The binder, a 70-residue helical minibinder, covers a patch of a DUF1871 family protein from Acidobacteriota where two loops and the neighbouring helices mix hydrophobic side chains with acidic ones. All the structures and binding effects described here are calculated, and none has been measured.

Target sequence: MMDKGESRQIRVQIRHVLLDVWDPIGVKDVPNAQDEYDSYIGRVYELLMGNSPDRELAEYLFAVVRDDMGLDGAKISDMNATVKALREIQIIPVDSN

Starting binder: DEEEEEEEEEERFERIAEILLEKWREYRREIRERPLDPEEKEILKILLFLLVQLARFFLAIRERFRRLRQ

Each variant is compared with the template, the best design so far, which at first is the starting binder.

R25Y is predicted to impair binding. The binder's Arg25, on helix 1, forms a salt bridge with the target's Glu36. Tyrosine lacks the charge, a possible reason, but the variant has no reliable pose from which to read new contacts.

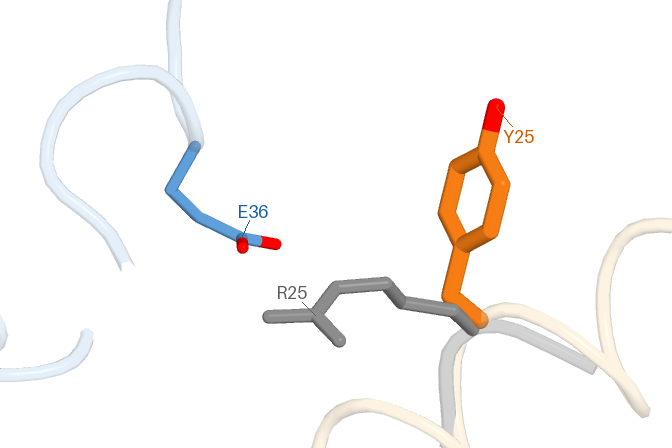
R25Y beside target Glu36, overlaid on the template's pose, with the old side chain gray, the new one orange and target residues blue. Only one of the repeated predictions is pictured each time, with dashes for its possible hydrogen bonds; the text counts only contacts that most of the models share.

R25F, V52I and R56L together score below the template. On helix 2, binder Val52 and Arg56 rest against target Ile25 and Leu71, and Arg56 hydrogen-bonds to the backbone of target Pro24. The hydrophobic replacements can form neither that bond nor the Glu36 salt bridge. Their placement is uncertain, and no single edit can be blamed.

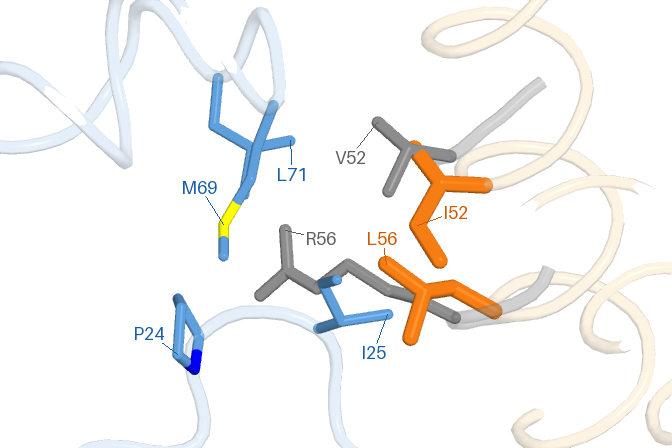
V52I and R56L with target Pro24, Ile25, Met69 and Leu71.

With L59S, predicted affinity falls. Binder Leu59, on helix 2, only grazes target Ile25, Gly26, Val27 and Val30. The variant's pose is unsettled, but a small polar serine would presumably cover this hydrophobic loop less well.

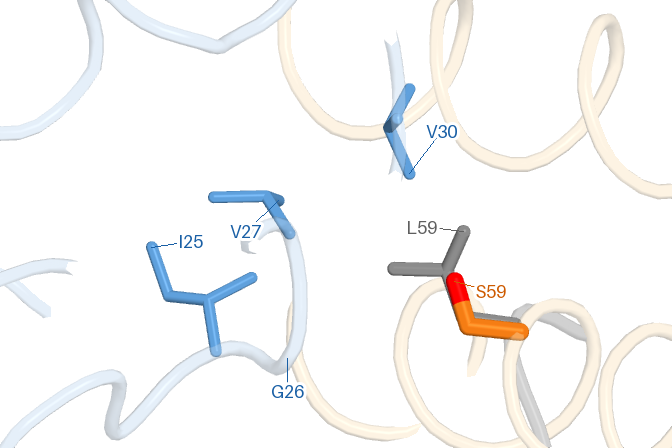
L59S overlaid on the template's pose, near target Ile25, Gly26, Val27 and Val30.

R25I is predicted to be deleterious. Isoleucine has no polar group to offer target Glu36 in place of the salt bridge, which may be why no dependable complex emerges.

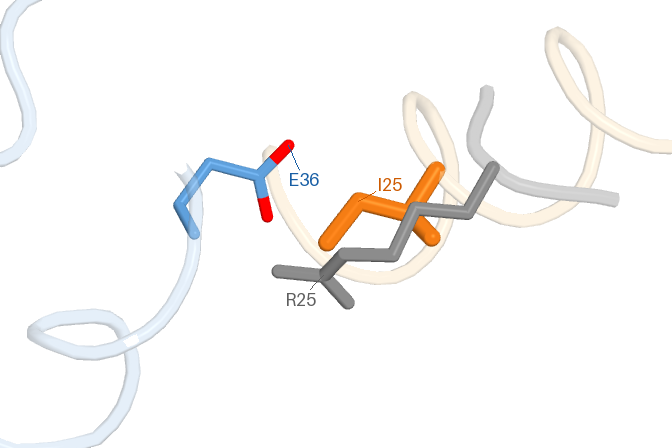
R25I with target Glu36.

The combination of R25Y, R28Q and R56D lowers predicted affinity. It removes the binder arginines that meet target Glu36, Asp68 and Pro24, and brings another negative charge to an acidic surface. Repulsion is plausible, though the pose is unresolved and R25Y is already unfavorable alone.

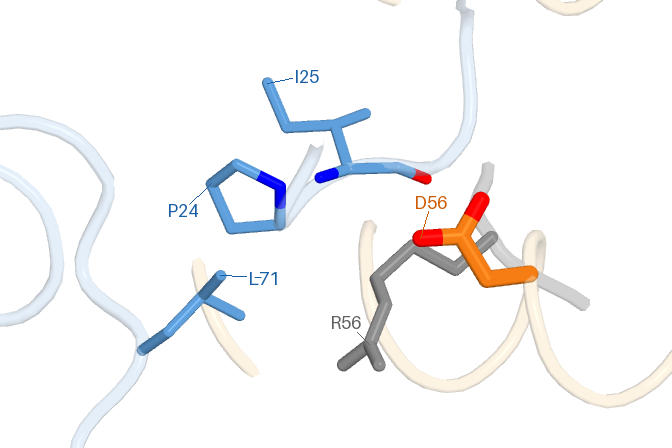
R56D overlaid on the template's pose, near target Pro24, Ile25 and Leu71.

E18Y with L21V and L48I scores below the template. On helix 1, binder Glu18 touches target Val30 and hydrogen-bonds to Asn32, while binder Leu21 sits on target Ile25. Binder Leu48, on helix 2, merely brushes the target from Asp68 to Gly70. A shorter valine may not reach Ile25, but without a trustworthy pose the effects cannot be separated.

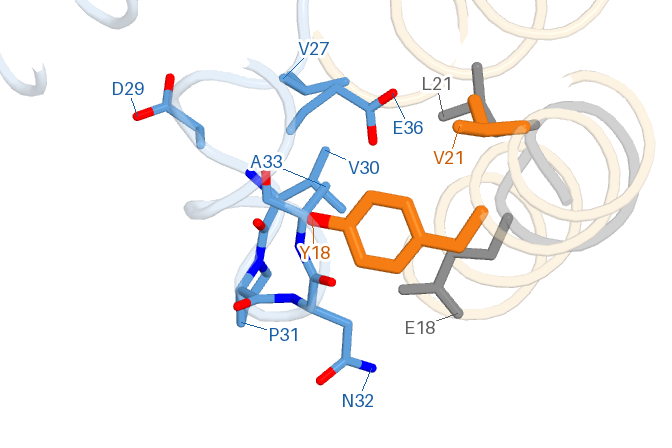
L21V and E18Y overlaid on the template's pose, near target Val27, Val30, Asn32 and Glu36.

L21Y alone is predicted to impair binding. The variant cannot be placed with confidence; the aromatic ring may fit poorly where leucine lies against target Ile25.

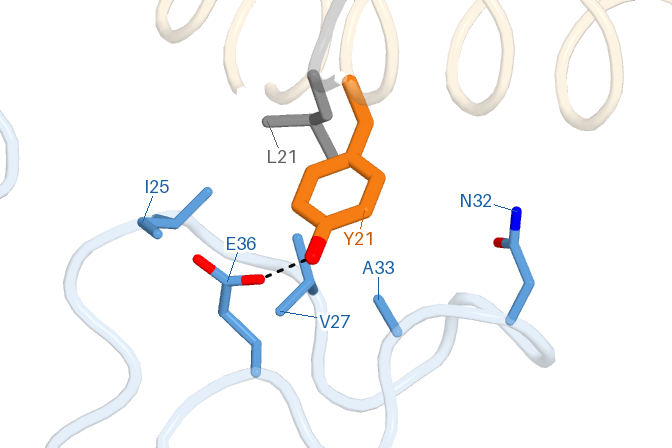
L21Y with target Ile25, Val27, Asn32, Ala33 and Glu36.

Predicted affinity falls with R28Y. Binder Arg28, on helix 1, lies against target Asp68, so tyrosine takes a positive charge away from a carboxylate. That is a likely cost, although the new contacts are unknown.

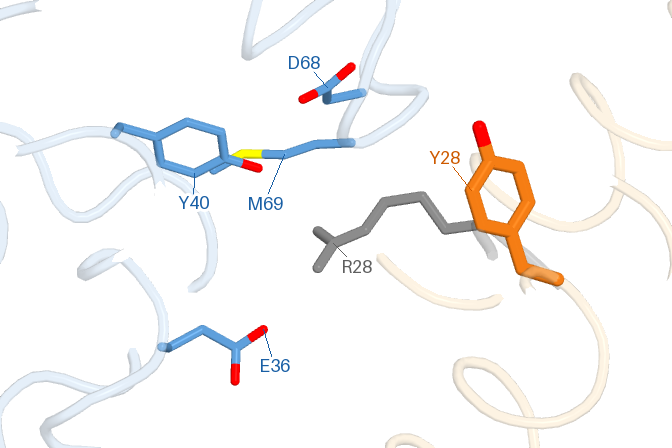
R28Y overlaid on the template's pose, near target Glu36, Tyr40, Asp68 and Met69.

L59Q is predicted to be deleterious. Glutamine is closer to leucine in size than serine is, but its polar amide may suit target Val27 and Val30 no better. The pose is again doubtful.

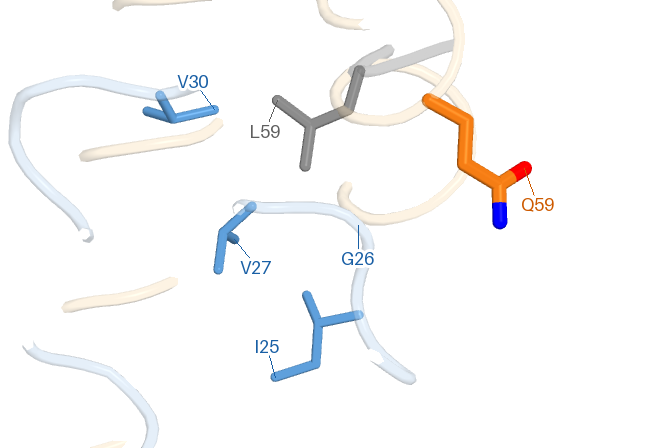
L59Q overlaid on the template's pose, near target Ile25, Gly26, Val27 and Val30.

L59M scores below the template. Methionine is hydrophobic, so polarity cannot be the whole story at binder position 59. A branched shape may matter, but leucine's light contacts and the variant's uncertain pose leave this unexplained.

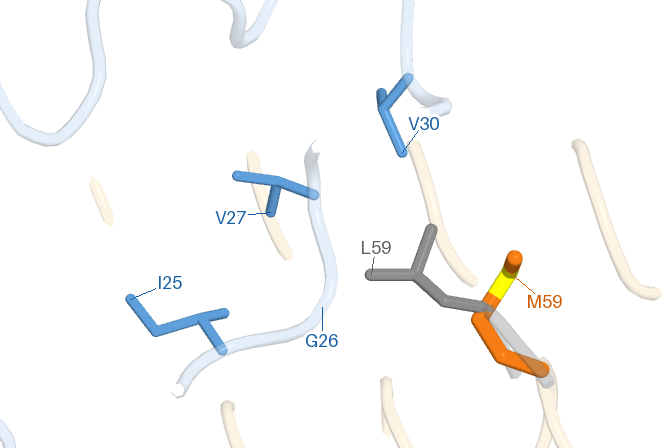
L59M with target Ile25, Gly26, Val27 and Val30.

W24R is predicted to improve binding greatly. Binder Trp24, on helix 1, lies on target Ile25 and Met69 and hydrogen-bonds to the Met69 backbone. Arginine instead forms salt bridges with target Glu36 and Asp68 and a hydrogen bond to Tyr40. A cation that links these acids appears to be worth more than the ring's packing. Nearby, binder Arg25 gains a salt bridge to target Asp35, binder Arg28 bonds to target Ser39, and binder Glu18 settles against target Asn32. This variant becomes the template.

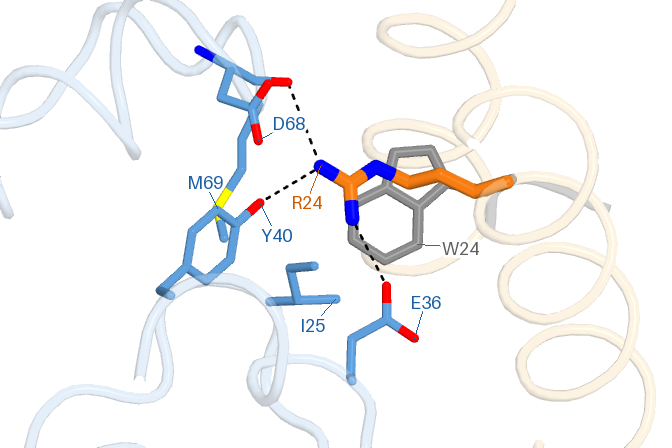
W24R with target Ile25, Glu36, Tyr40, Asp68 and Met69, the old binder overlaid on the new pose.

E3V, Q53R and R56K are together predicted to be neutral. Binder position 3 makes no lasting contact as either residue, and Lys56 keeps arginine's contacts. Binder Gln53, on helix 2, skims target Gly70 and Leu71, whereas Arg53 bonds to the Gly70 backbone, packs against Leu71 and pairs with Asp72. The added contacts bring no net gain, and the template stays.

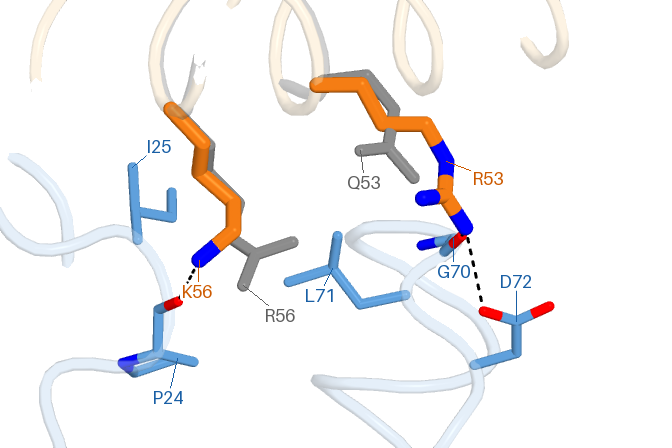
R56K and Q53R with target Pro24, Ile25, Gly70, Leu71 and Asp72.

R56K by itself leaves predicted affinity about level and is not kept. Like arginine, lysine lays its hydrocarbon stem across target Ile25 and Leu71 and bonds to the Pro24 backbone, so either long cation seems adequate.

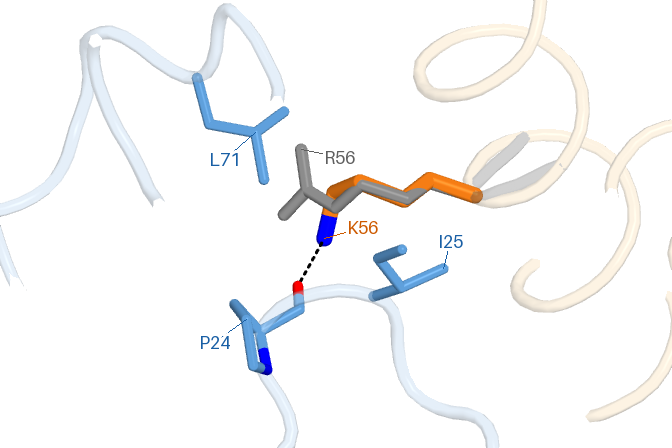
R56K with target Pro24, Ile25 and Leu71.

E18Q, R25Q and L59I score on a par with the template, which stays. Binder Gln18 keeps the bond to target Asn32 but leaves Val30. Binder Gln25 replaces the salt bridges with hydrogen bonds to target Glu36, suggesting that a polar donor can serve without a charge on this template. Binder Ile59, still branched and hydrophobic, touches target Gly26 as well as Val30.

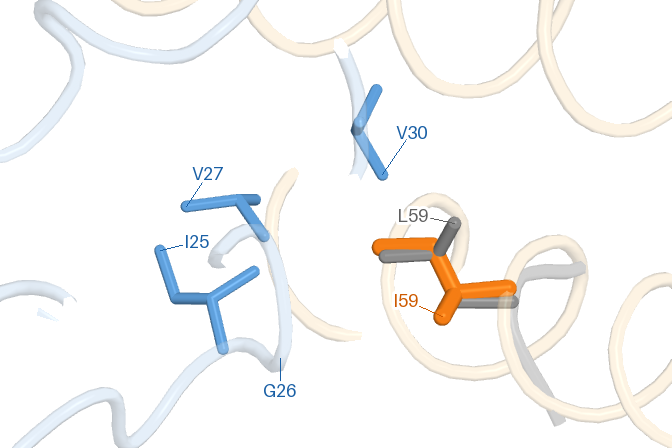
L59I with target Ile25, Gly26, Val27 and Val30.

With E18H, L21Y and F49Y, predicted affinity falls steeply. In the template, binder Glu18 bonds to target Asn32, binder Leu21 touches target Ile25 and Glu36, and binder Phe49, on helix 2, covers the target from Asp67 to Gly70. No convincing pose remains. L21Y is a suspect, given its earlier result, but the other edits may contribute.

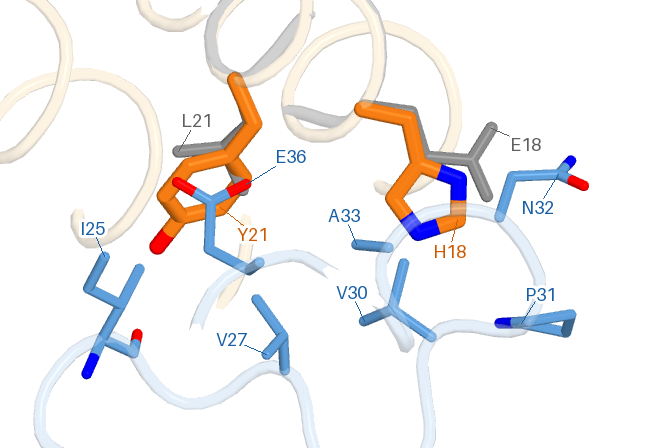
L21Y and E18H overlaid on the template's pose, near target Ile25, Val30, Asn32 and Glu36.

F49H, V52T and R56K combined are predicted to be neutral. Binder His49 retains phenylalanine's packing on target Met69 and Gly70 and adds a hydrogen bond to the Asp67 backbone. Binder Thr52, similar to valine in shape, keeps its contacts with target Ile25, Met69 and Leu71. Binder Gln53 gains a bond to the target's Gly70 backbone while binder Glu18 loses its bond to target Asn32, so gains and losses may cancel. The template stays.

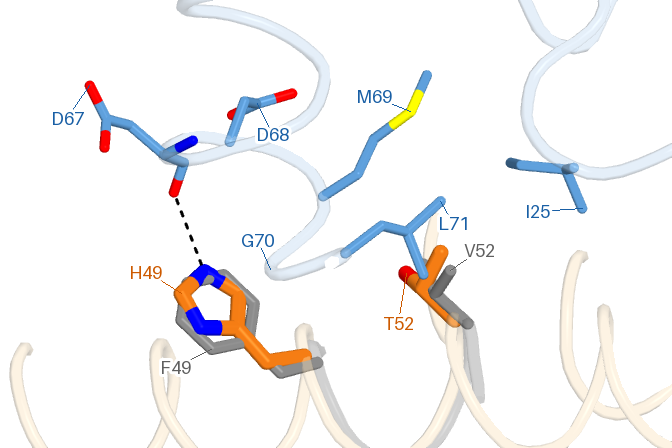
F49H and V52T with target Ile25, Asp67, Asp68, Met69, Gly70 and Leu71.

R62Y is predicted to be strongly deleterious. Binder Arg62, on helix 2, forms a salt bridge with target Asp29, while tyrosine makes no stable contact. This edge of the interface probably needs a long, basic side chain that can reach Asp29.

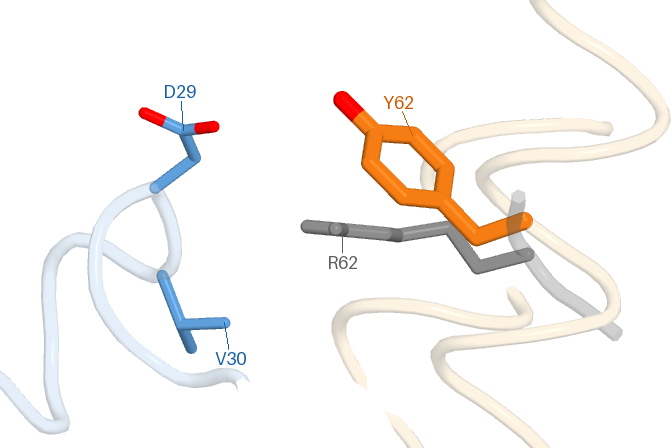
R62Y with target Asp29 and Val30.

F49H, L51A and V52T together are predicted to be beneficial, and the variant becomes the template. Binder His49 and Gln53 again bond to the target backbone, Thr52 keeps valine's packing, and binder Arg24 and Leu59 now touch target Ile25. Binder Arg62 loses its salt bridge but bonds to the backbone of target Asp29. The neutral variant with His49 and Thr52 had R56K and lacked L51A, hinting that alanine helps. Yet binder position 51 has no steady target contact before or after, so any effect would be indirect, and no variant isolates it.

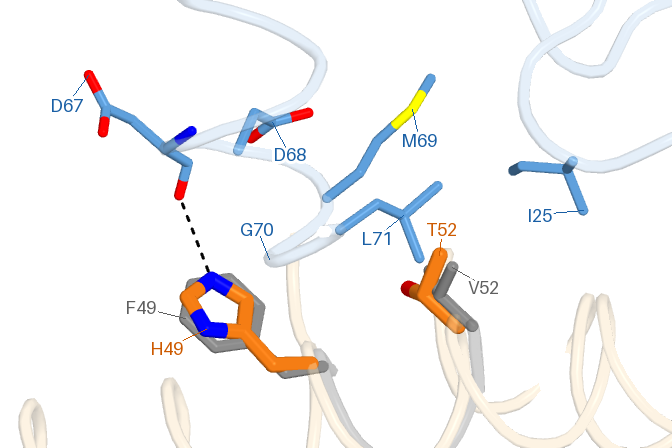
F49H and V52T with target Ile25 and the stretch from Asp67 to Leu71.

T52Y scores far below the template. Binder Tyr52 still touches target Ile25 and Met69 and adds a hydrogen bond to Glu36, but leaves Leu71. Binder Leu21 and Arg24 both come off target Ile25, and Arg24 loses its bond to target Tyr40. The large ring appears to crowd its neighbours out of the centre of the interface.

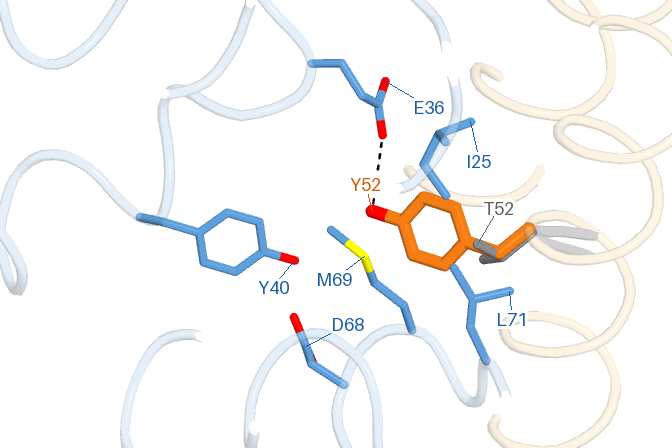
T52Y with target Ile25, Glu36, Tyr40, Asp68, Met69 and Leu71.

The best design carries W24R, F49H, L51A and V52T. It scores far above the starting binder, and its interface is modelled with confidence.

Final binder: DEEEEEEEEEERFERIAEILLEKRREYRREIRERPLDPEEKEILKILLHLATQLARFFLAIRERFRRLRQ

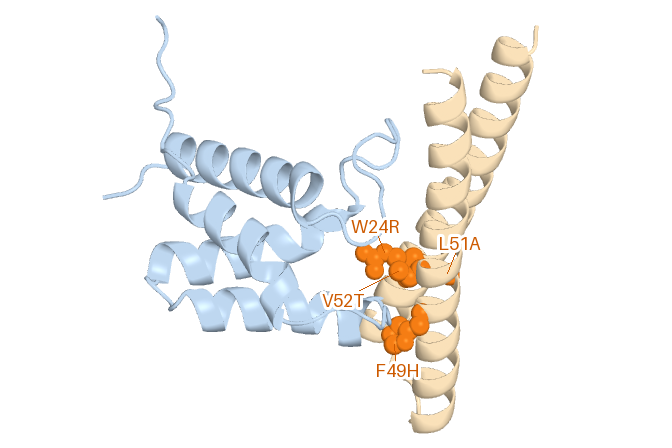
The final complex, with the target pale blue, the binder pale orange and the side chains that differ from the start as orange spheres.

The predictions favor a binder that packs closely around the target's Ile25 and answers the surrounding acids with basic or polar groups. Arginine at binder position 24, linking target Glu36, Asp68 and Tyr40, is the clearest gain. Arginine is also favored at binder 28, facing target Asp68, and at 62, facing target Asp29, while position 25 seems to need a donor for target Glu36.

In the centre, the predictions favor leucine at binder 21, a compact valine or threonine at 52, arginine or lysine at 56, and a branched hydrophobic residue at 59. Histidine at 49 and alanine at 51 are supported only in combination with threonine at 52. The edits to avoid are tyrosine at 21, 25, 28, 52 or 62, hydrophobic residues at 25, and serine, glutamine or methionine at 59.